An acyltransferase from Pseudomonadota presents a site of mixed chemistry. Its β-strands expose aromatic and aliphatic side chains, while the neighbouring loops carry arginines and other polar groups. A binder must cover the nonpolar surface without stranding those groups away from water or a partner. Nothing here was measured at the bench: all structures and effects come from a model that predicts structure.

The target sequence is MRVGAGSRILRPWCLSVGQRSQLEHNVFIKITDDKAQLAMGKYVFIGCVSEFDVASRVSIGSNVLIAPGCFITDHSHRHLAGSFIASQGCENSPVRIGDDVWLGAHSIVLTGVSIGSGAIIGANSVVTCNVMSMTIVAGSPARVVGART

The starting binder, a helical protein of 94 residues, is SELEEVYEEIEETVEEVENPEALEVLEEALEIMEEVLETDPEDKARLKELHRELMERMDELKEIAERDPSMVDIMMKVMRFIMVANYDKMEGIN

In silico complex, binder last:
């Protein structure tokens, strides 16, 4: 895998990558548990300054373009009333990104989201719900704005 | 080679492009790709410049594809050319 200058990978033994996939400059792959996994297929391009925060499992298919400044996470802090957020720990839920997906610049993918193959995530979007294959979503929160044909 | 195969696929797909703004960018991208194919892998300075030029065309294609999603397929193929070329000709160019 090609890795651009300034990029960092924590726990690289938890990362699997297909052929020709590459990270541009200053990408941060933060795998926070020895049992966690980040897997990506072939021809995955991770744009500059994008960050993965992986505590459980993130899977990415093949032919995926992740534009600069994206953030993907498979966990969130618990926020139940009656206790401080920092003291409650995290909830983990796998993130899945299919094949032939374009994740637009500065987009965020939150815990538990599945993005179907062929989907397009518009720039500056926050994806909080599953995205069907071949759909175009945008906004914060992301909503369907079209389909690929 | 894989790089030549990707180039040929792009050239064929460009024949079907109807968006005139995208055609202008793609014709420039094809010229840059042809030069990448012809450039000696030892000429790292030239390959670095060609890479930068191709990334600029890629940025222009991304902007067009945001407005015209029918351009996403050809945009992704151009990105694939860039990735394969980076492995085959541009190793150590960062």
């Amino acid at each position: 895998m090609r890795v651009g200058a300034g990029s960092r990978i924590l726990r690289p033994w938890c990362l699997s990558v297909g052929q020709r996939s590459q990270l541009e400059h200053n990408v941060f792959i933060k795998i926070t548990d020895d049992k966690a996994q980040l897997a990506m297929g072939k021809y995955v391009f991770i744009g500059c300054v994008s960050e993965f925060d992986v505590a459980s499992r993130v899977s990415i298919g093949s032919n995926v373009l992740i534009a600069p400044g994206c953030f993907i996470t498979d966990h969130s802090h618990r926020h139940l009333a009656g206790s401080f957020i920092a003291s409650q720990g995290c909830e983990n839920s796998p993130v899945r990104i299919g094949d032939d997906v374009w994740l637009g610049a500065h987009s965020i993918v939150l815990t538990g989201v599945s993005i179907g193959s062929g989907a397009i995530i518009g720039a500056n979007s926050v994806v909080t719900c599953n995205v069907m294959s071949m759909t175009i979503v945008a906004g914060s929160p992301a909503r369907v704005v079209g389909a690929r044909t | 080679s894989e790089l030549e195969e990707v180039y040929e696929e792009i050239e064929e797909t460009v024949e079907e492009v109807e968006n005139p703004e995208a055609l202008e960018v793609l014709e420039e991208a094809l010229e840059i790709m042809e030069e990448v194919l012809e450039t000696d892998p030892e000429d790292k300075a030239r390959l670095k410049e060609l890479h930068r030029e191709l990334m600029e065309r890629m940025d222009e294609l991304k902007e067009i594809a945001e407005r015209d999603p029918s351009m996403v397929d050809i945009m992704m193929k151009v990105m694939r050319f860039i990735m394969v070329a980076n492995y085959d000709k541009m190793e150590g160019i960062n």

On the binder, K62, A65 and E66 of helix 3 join V72 and M75 of helix 4 around the target's W102. Helix 4 continues across the strands through M76, M79 and M83, and the binder's E2, Y87, D88 and E91 meet the target's R2 and R20. Each round modifies the best design so far, the incumbent, and is judged against it.

Round 1 combines A65->G, Y87->R and E91->L, and is predicted to bind far more weakly. The variant has no reliable docked arrangement, so only the former contacts can guide interpretation. Glycine removes the methyl group resting on the target's W102, arginine brings positive charge toward its R2 and R20, and leucine cannot keep the salt bridge to R2.

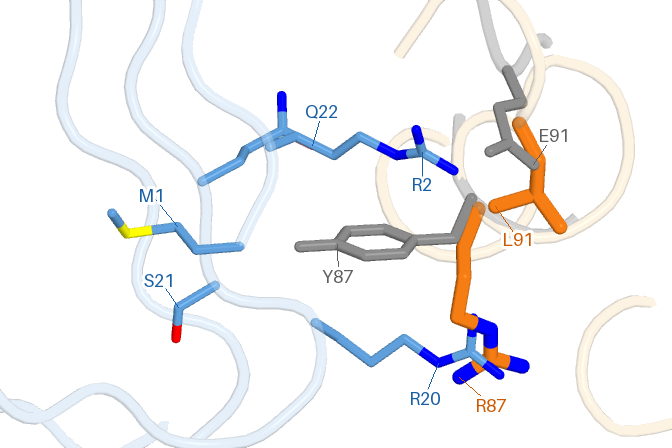
Y87->R and E91->L overlaid on the earlier pose near target R2 and R20, with old side chains gray, new ones orange and target residues blue. Only one of the repeated predictions is pictured each time, with dashes for its possible hydrogen bonds; the text goes by what most predictions agree on, which may be fewer bonds.

In round 2, E2->H, M76->F and D88->S are predicted to impair binding severely, and the model cannot place the binder with confidence. E2 and D88 both formed salt bridges with the target's R20, so losing both carboxylates is a plausible cause. The phenylalanine, replacing a flexible chain on target V64 and L65, cannot be judged separately.

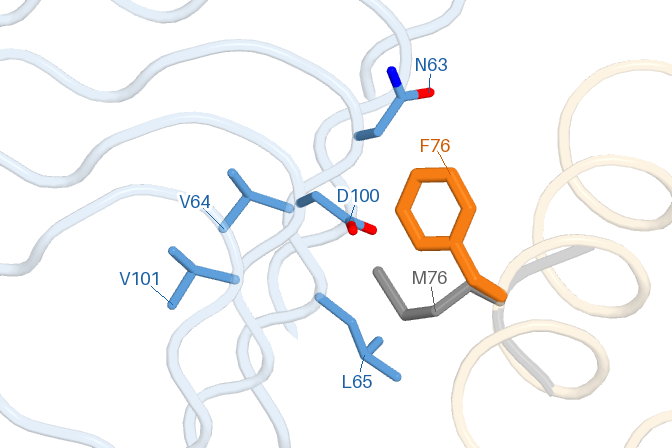
M76->F overlaid on the earlier pose beside target V64 and L65.

For round 3, with M75->T, M76->F and R80->Q, the predicted effect is strongly negative. The binding geometry again becomes uncertain. Threonine is short and favors helices less than methionine, and glutamine is shorter than arginine, so packing on the target's W102 and Y43 may both suffer.

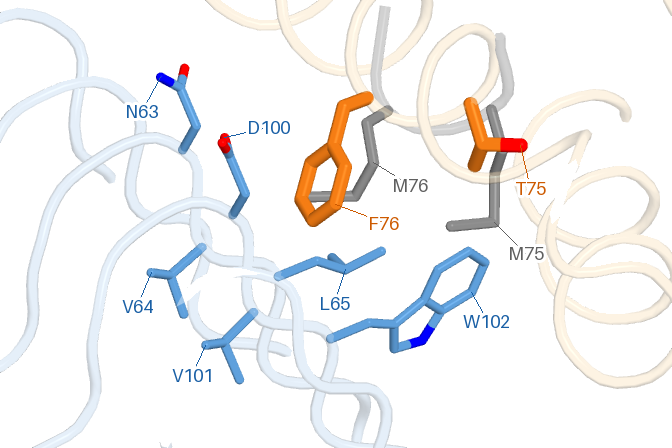
M76->F and M75->T with target V64, L65 and W102.

Round 4 introduces E66->A, V72->P and D88->V, a set predicted to be highly deleterious. No dependable complex emerges. Proline lacks a backbone NH and could distort helix 4 where valine touched the target's W102 and I120. The other replacements shorten a side chain on W102 and remove a charged partner of R20.

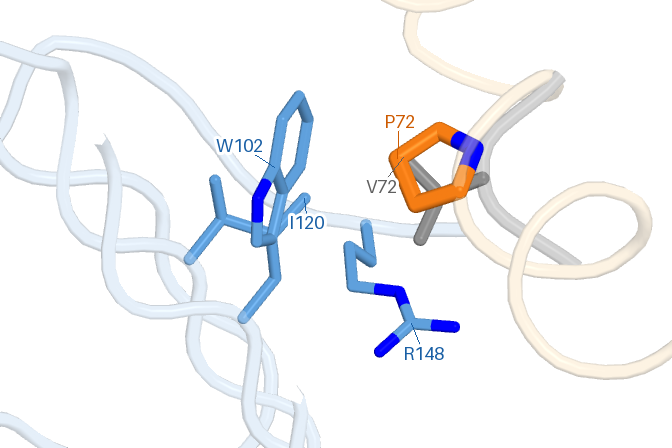
V72->P overlaid on the earlier pose among target W102, I120 and R148.

With E2->Q, A65->I and E91->I, round 5 is predicted to bind much more weakly, and its placement is unresolved. Glutamine could still hydrogen-bond to the target's Y43, but the salt bridges from E2 to R20 and from E91 to R2 are no longer possible. Isoleucine at 65 may also crowd W102.

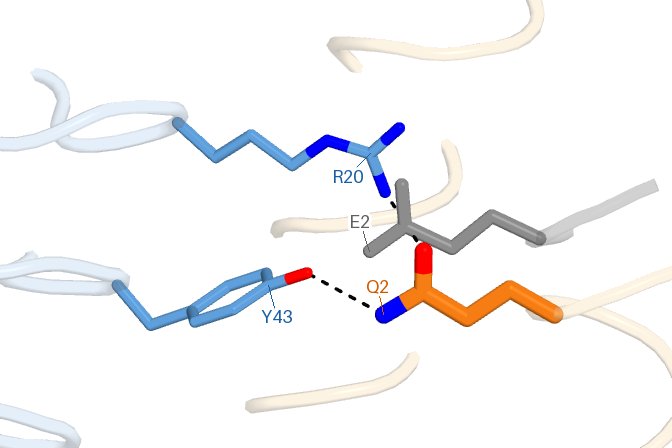
E2->Q beside target R20 and Y43.

Round 6 makes D73->N, Y87->F and E91->D, which together are predicted to improve binding. D73 formed a salt bridge with the target's R148 but also lay near its like-charged D100. Asparagine keeps a hydrogen bond to R148 and presumably relieves that repulsion. F87 gives up the tyrosine's hydrogen bonds to the backbone of target R2 and S21, yet still lies against R2 and R20 and now reaches M1. The shorter D91 only grazes R2, while the binder's I93 gains a backbone hydrogen bond to it. The credit cannot be divided, and all three replacements pass into the new incumbent.

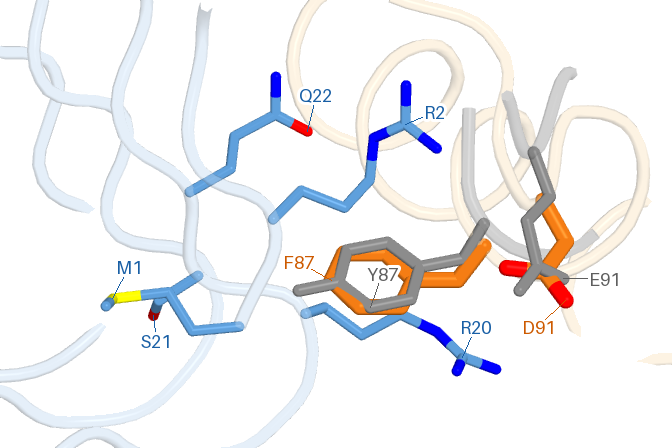
Y87->F and E91->D near target M1, R2, R20 and S21.

Round 7 tests A65->R alone, and the predicted effect is large and negative. The model no longer settles on a bound position. Alanine sat directly against the target's W102, and although arginine can stack on an indole ring, there is probably too little room for it here. The rounds containing glycine and isoleucine are consistent with a close fit for alanine, though neither isolates this position.

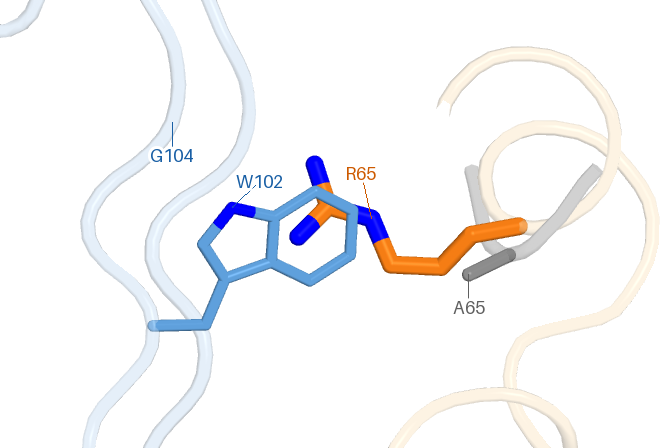
A65->R overlaid on the earlier pose beside target W102 and G104.

The pair in round 8, M76->N and M83->V, is predicted to weaken binding greatly, leaving no credible docking. Asparagine would put a polar amide against the target's V64 and L65, and valine probably cannot span Q22, Y43 and F45 as methionine did.

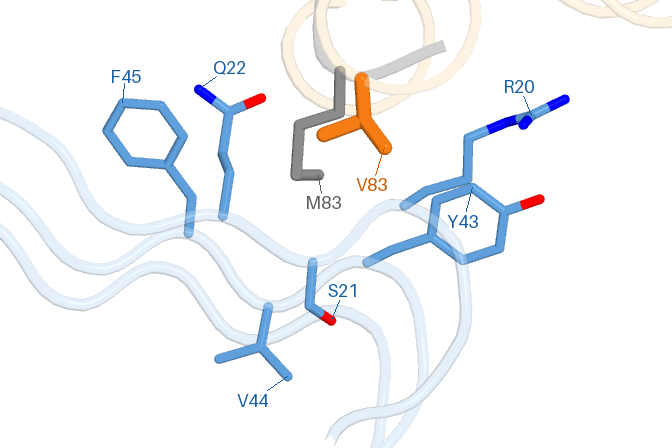
M83->V overlaid on the earlier pose near target Q22, Y43 and F45.

Round 9 brings E2->K, V84->A and D91->T and is predicted to be strongly deleterious. The binder's orientation is left in doubt. Lysine reverses the charge facing the target's R20, alanine trims the packing on that same arginine, and threonine removes a negative charge near R2.

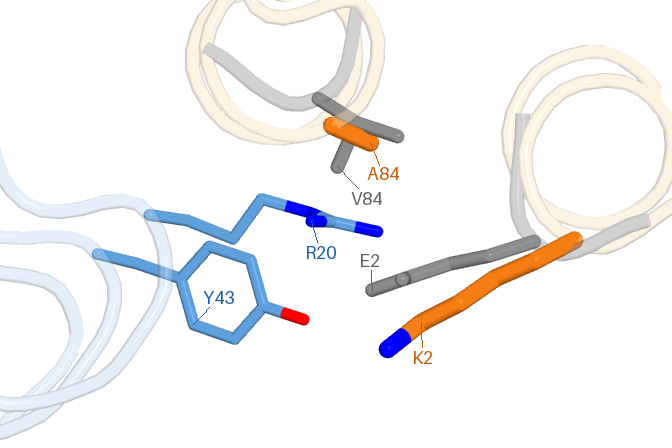
E2->K and V84->A overlaid on the earlier pose with target R20 and Y43.

In round 10, V72->I and M83->F are predicted to impair binding sharply. No trustworthy complex is obtained, although both side chains remain nonpolar. The extra bulk may not fit against the target's W102 and I120, or against Y43 and F45. With round 8, this suggests that position 83 may need methionine's combination of length and flexibility.

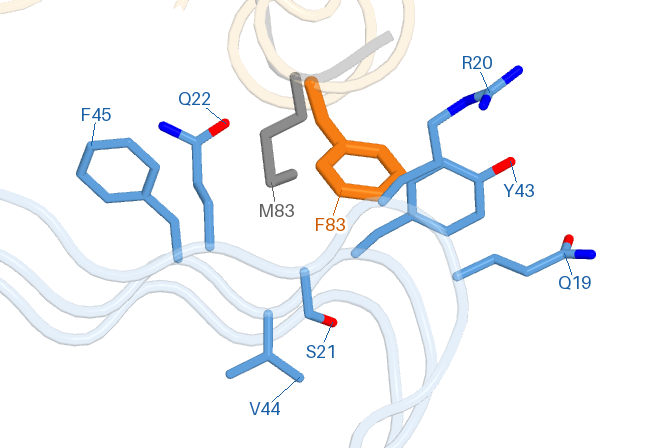
M83->F overlaid on the earlier pose near target Q22, Y43 and F45.

For E66->Q, M75->H and D88->N in round 11, the prediction is much weaker binding, with no well-defined interface. Histidine places a polar ring where methionine touched the target's W102, whose other neighbour at 66 changes little in shape. Asparagine resembles aspartate but cannot form its salt bridge with R20.

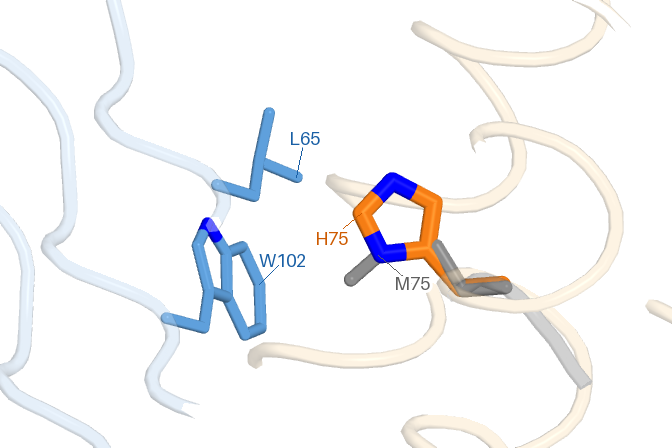
M75->H overlaid on the earlier pose with target L65 and W102.

Round 12 consists of K62->Q, which is predicted to be beneficial. Glutamine lies against the target's W102 just as lysine did, and the binder's I93 loses its backbone hydrogen bond to R2, so the contacts do not explain the gain. A neutral side chain may be easier to shield from water here. Q62 joins the incumbent.

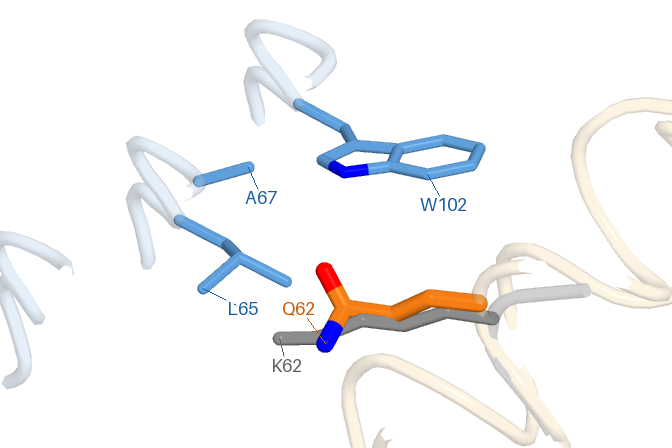
K62->Q beside target L65, A67 and W102.

With E66->M and N73->S, the design of round 13 is predicted to bind more tightly. Methionine keeps the contact with the target's W102 and extends to G122, plausibly suiting this surface better than a carboxylate. Serine gives up the hydrogen bond to R148 and scarcely reaches it, so that bond appears dispensable in this setting. Both replacements are retained, their separate contributions unknown.

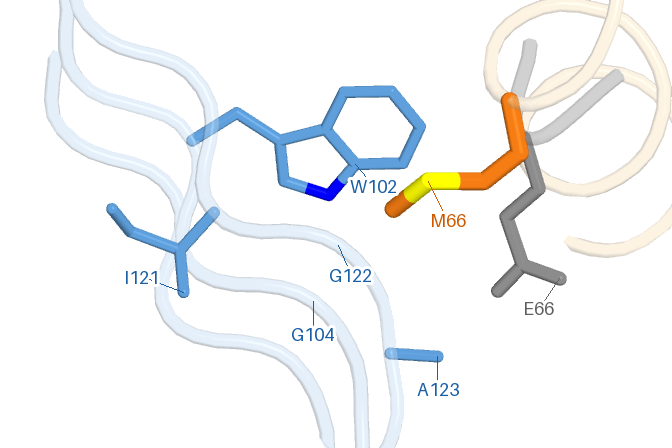
E66->M with target W102 and G122.

Round 14 pairs A29->I in helix 2 with F81->Y in helix 4, and the predicted effect is negative. Neither position holds a consistent contact with the target, before or after. Elsewhere, the binder's N86 loses hydrogen bonds to target R2 and Q22, and F87 leaves M1, while M75 gains contact with L65 and D88 a salt bridge to R2. The larger side chains may act indirectly by shifting the helices.

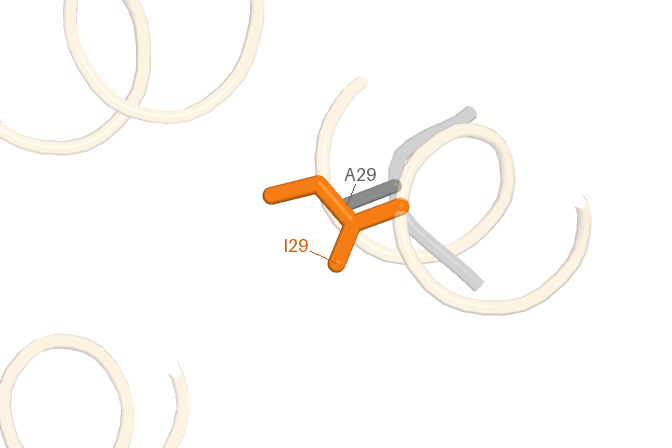
A29->I, with no target residue near enough to be drawn.

Round 15, comprising Q62->I, M66->G and D88->A, is predicted to bind far more weakly. Isoleucine still rests on the target's W102, but glycine hardly touches the ring and loses G122, and alanine gives up the salt bridge to R20. These losses are the likelier causes. Every variant lacking D88 has fared much worse, though always with other replacements present.

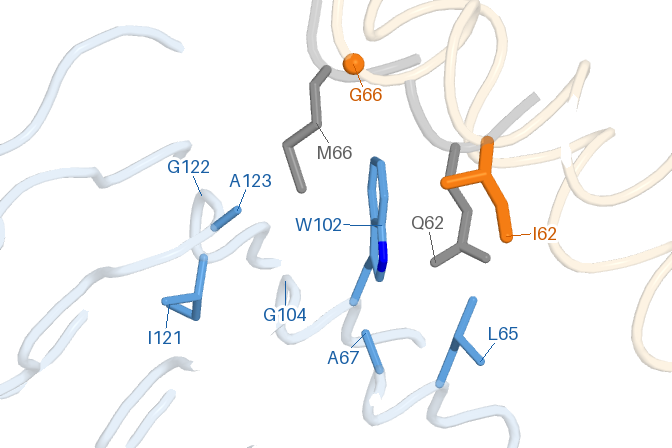
M66->G and Q62->I around target W102 and G122.

In round 16, M76->F and N94->E are predicted to impair binding. Phenylalanine keeps the target's V64 and L65 and adds W102, and the binder's R80 gains a hydrogen bond to Y43. Glutamate, however, loses the hydrogen bond from N94 to target R2 and forms no lasting contact despite its complementary charge. Either replacement could be responsible, but the ring at 76 can evidently be accommodated in this design.

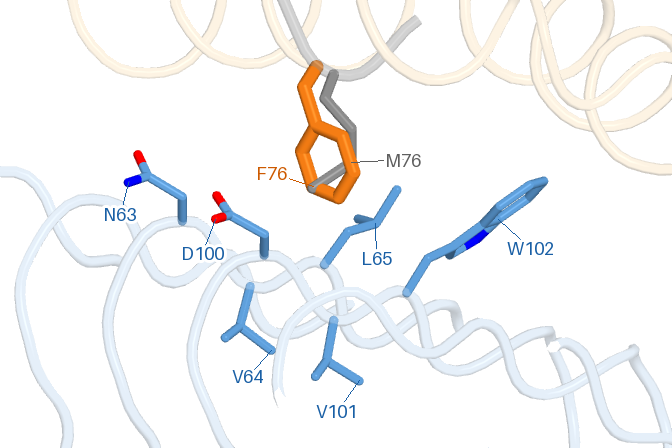
M76->F beside target V64, L65 and W102.

The best design is therefore that of round 13, which carries K62->Q, E66->M, D73->S, Y87->F and E91->D. It has a confidently modelled interface and is predicted to bind far more tightly than the start.

Its sequence is SELEEVYEEIEETVEEVENPEALEVLEEALEIMEEVLETDPEDKARLKELHRELMERMDELQEIAMRDPSMVSIMMKVMRFIMVANFDKMDGIN

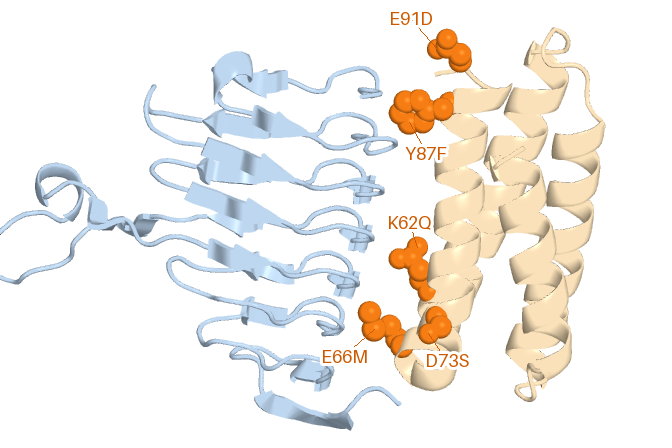
The final complex, with the target pale blue, the binder pale orange and side chains that differ from the start as orange spheres.

The predictions favor a binder that surrounds the target's W102 with uncharged side chains: glutamine at 62, a small alanine at 65, methionine at 66 and 75, and valine at 72. Along the strands, they favor flexible methionines at binder positions 76, 79 and 83 over target V64, L65, F45 and Y43. At the arginine-rich end, the preferred design keeps E2 and D88 paired with the target's R20, lays F87 against M1, R2 and R20, and meets R2 with N86, N94 and D91, which forms a salt bridge in this complex. Near the target's D100, a neutral residue at 73 appears preferable to an acid. The clearest thing to avoid is arginine at 65. Less certainly, because the replacements came in groups, the predictions disfavor removing the carboxylates facing R20, putting short or polar residues in place of the interface methionines, introducing proline at 72, and adding bulk at 72 or 83 or at positions 29 and 81 away from the interface.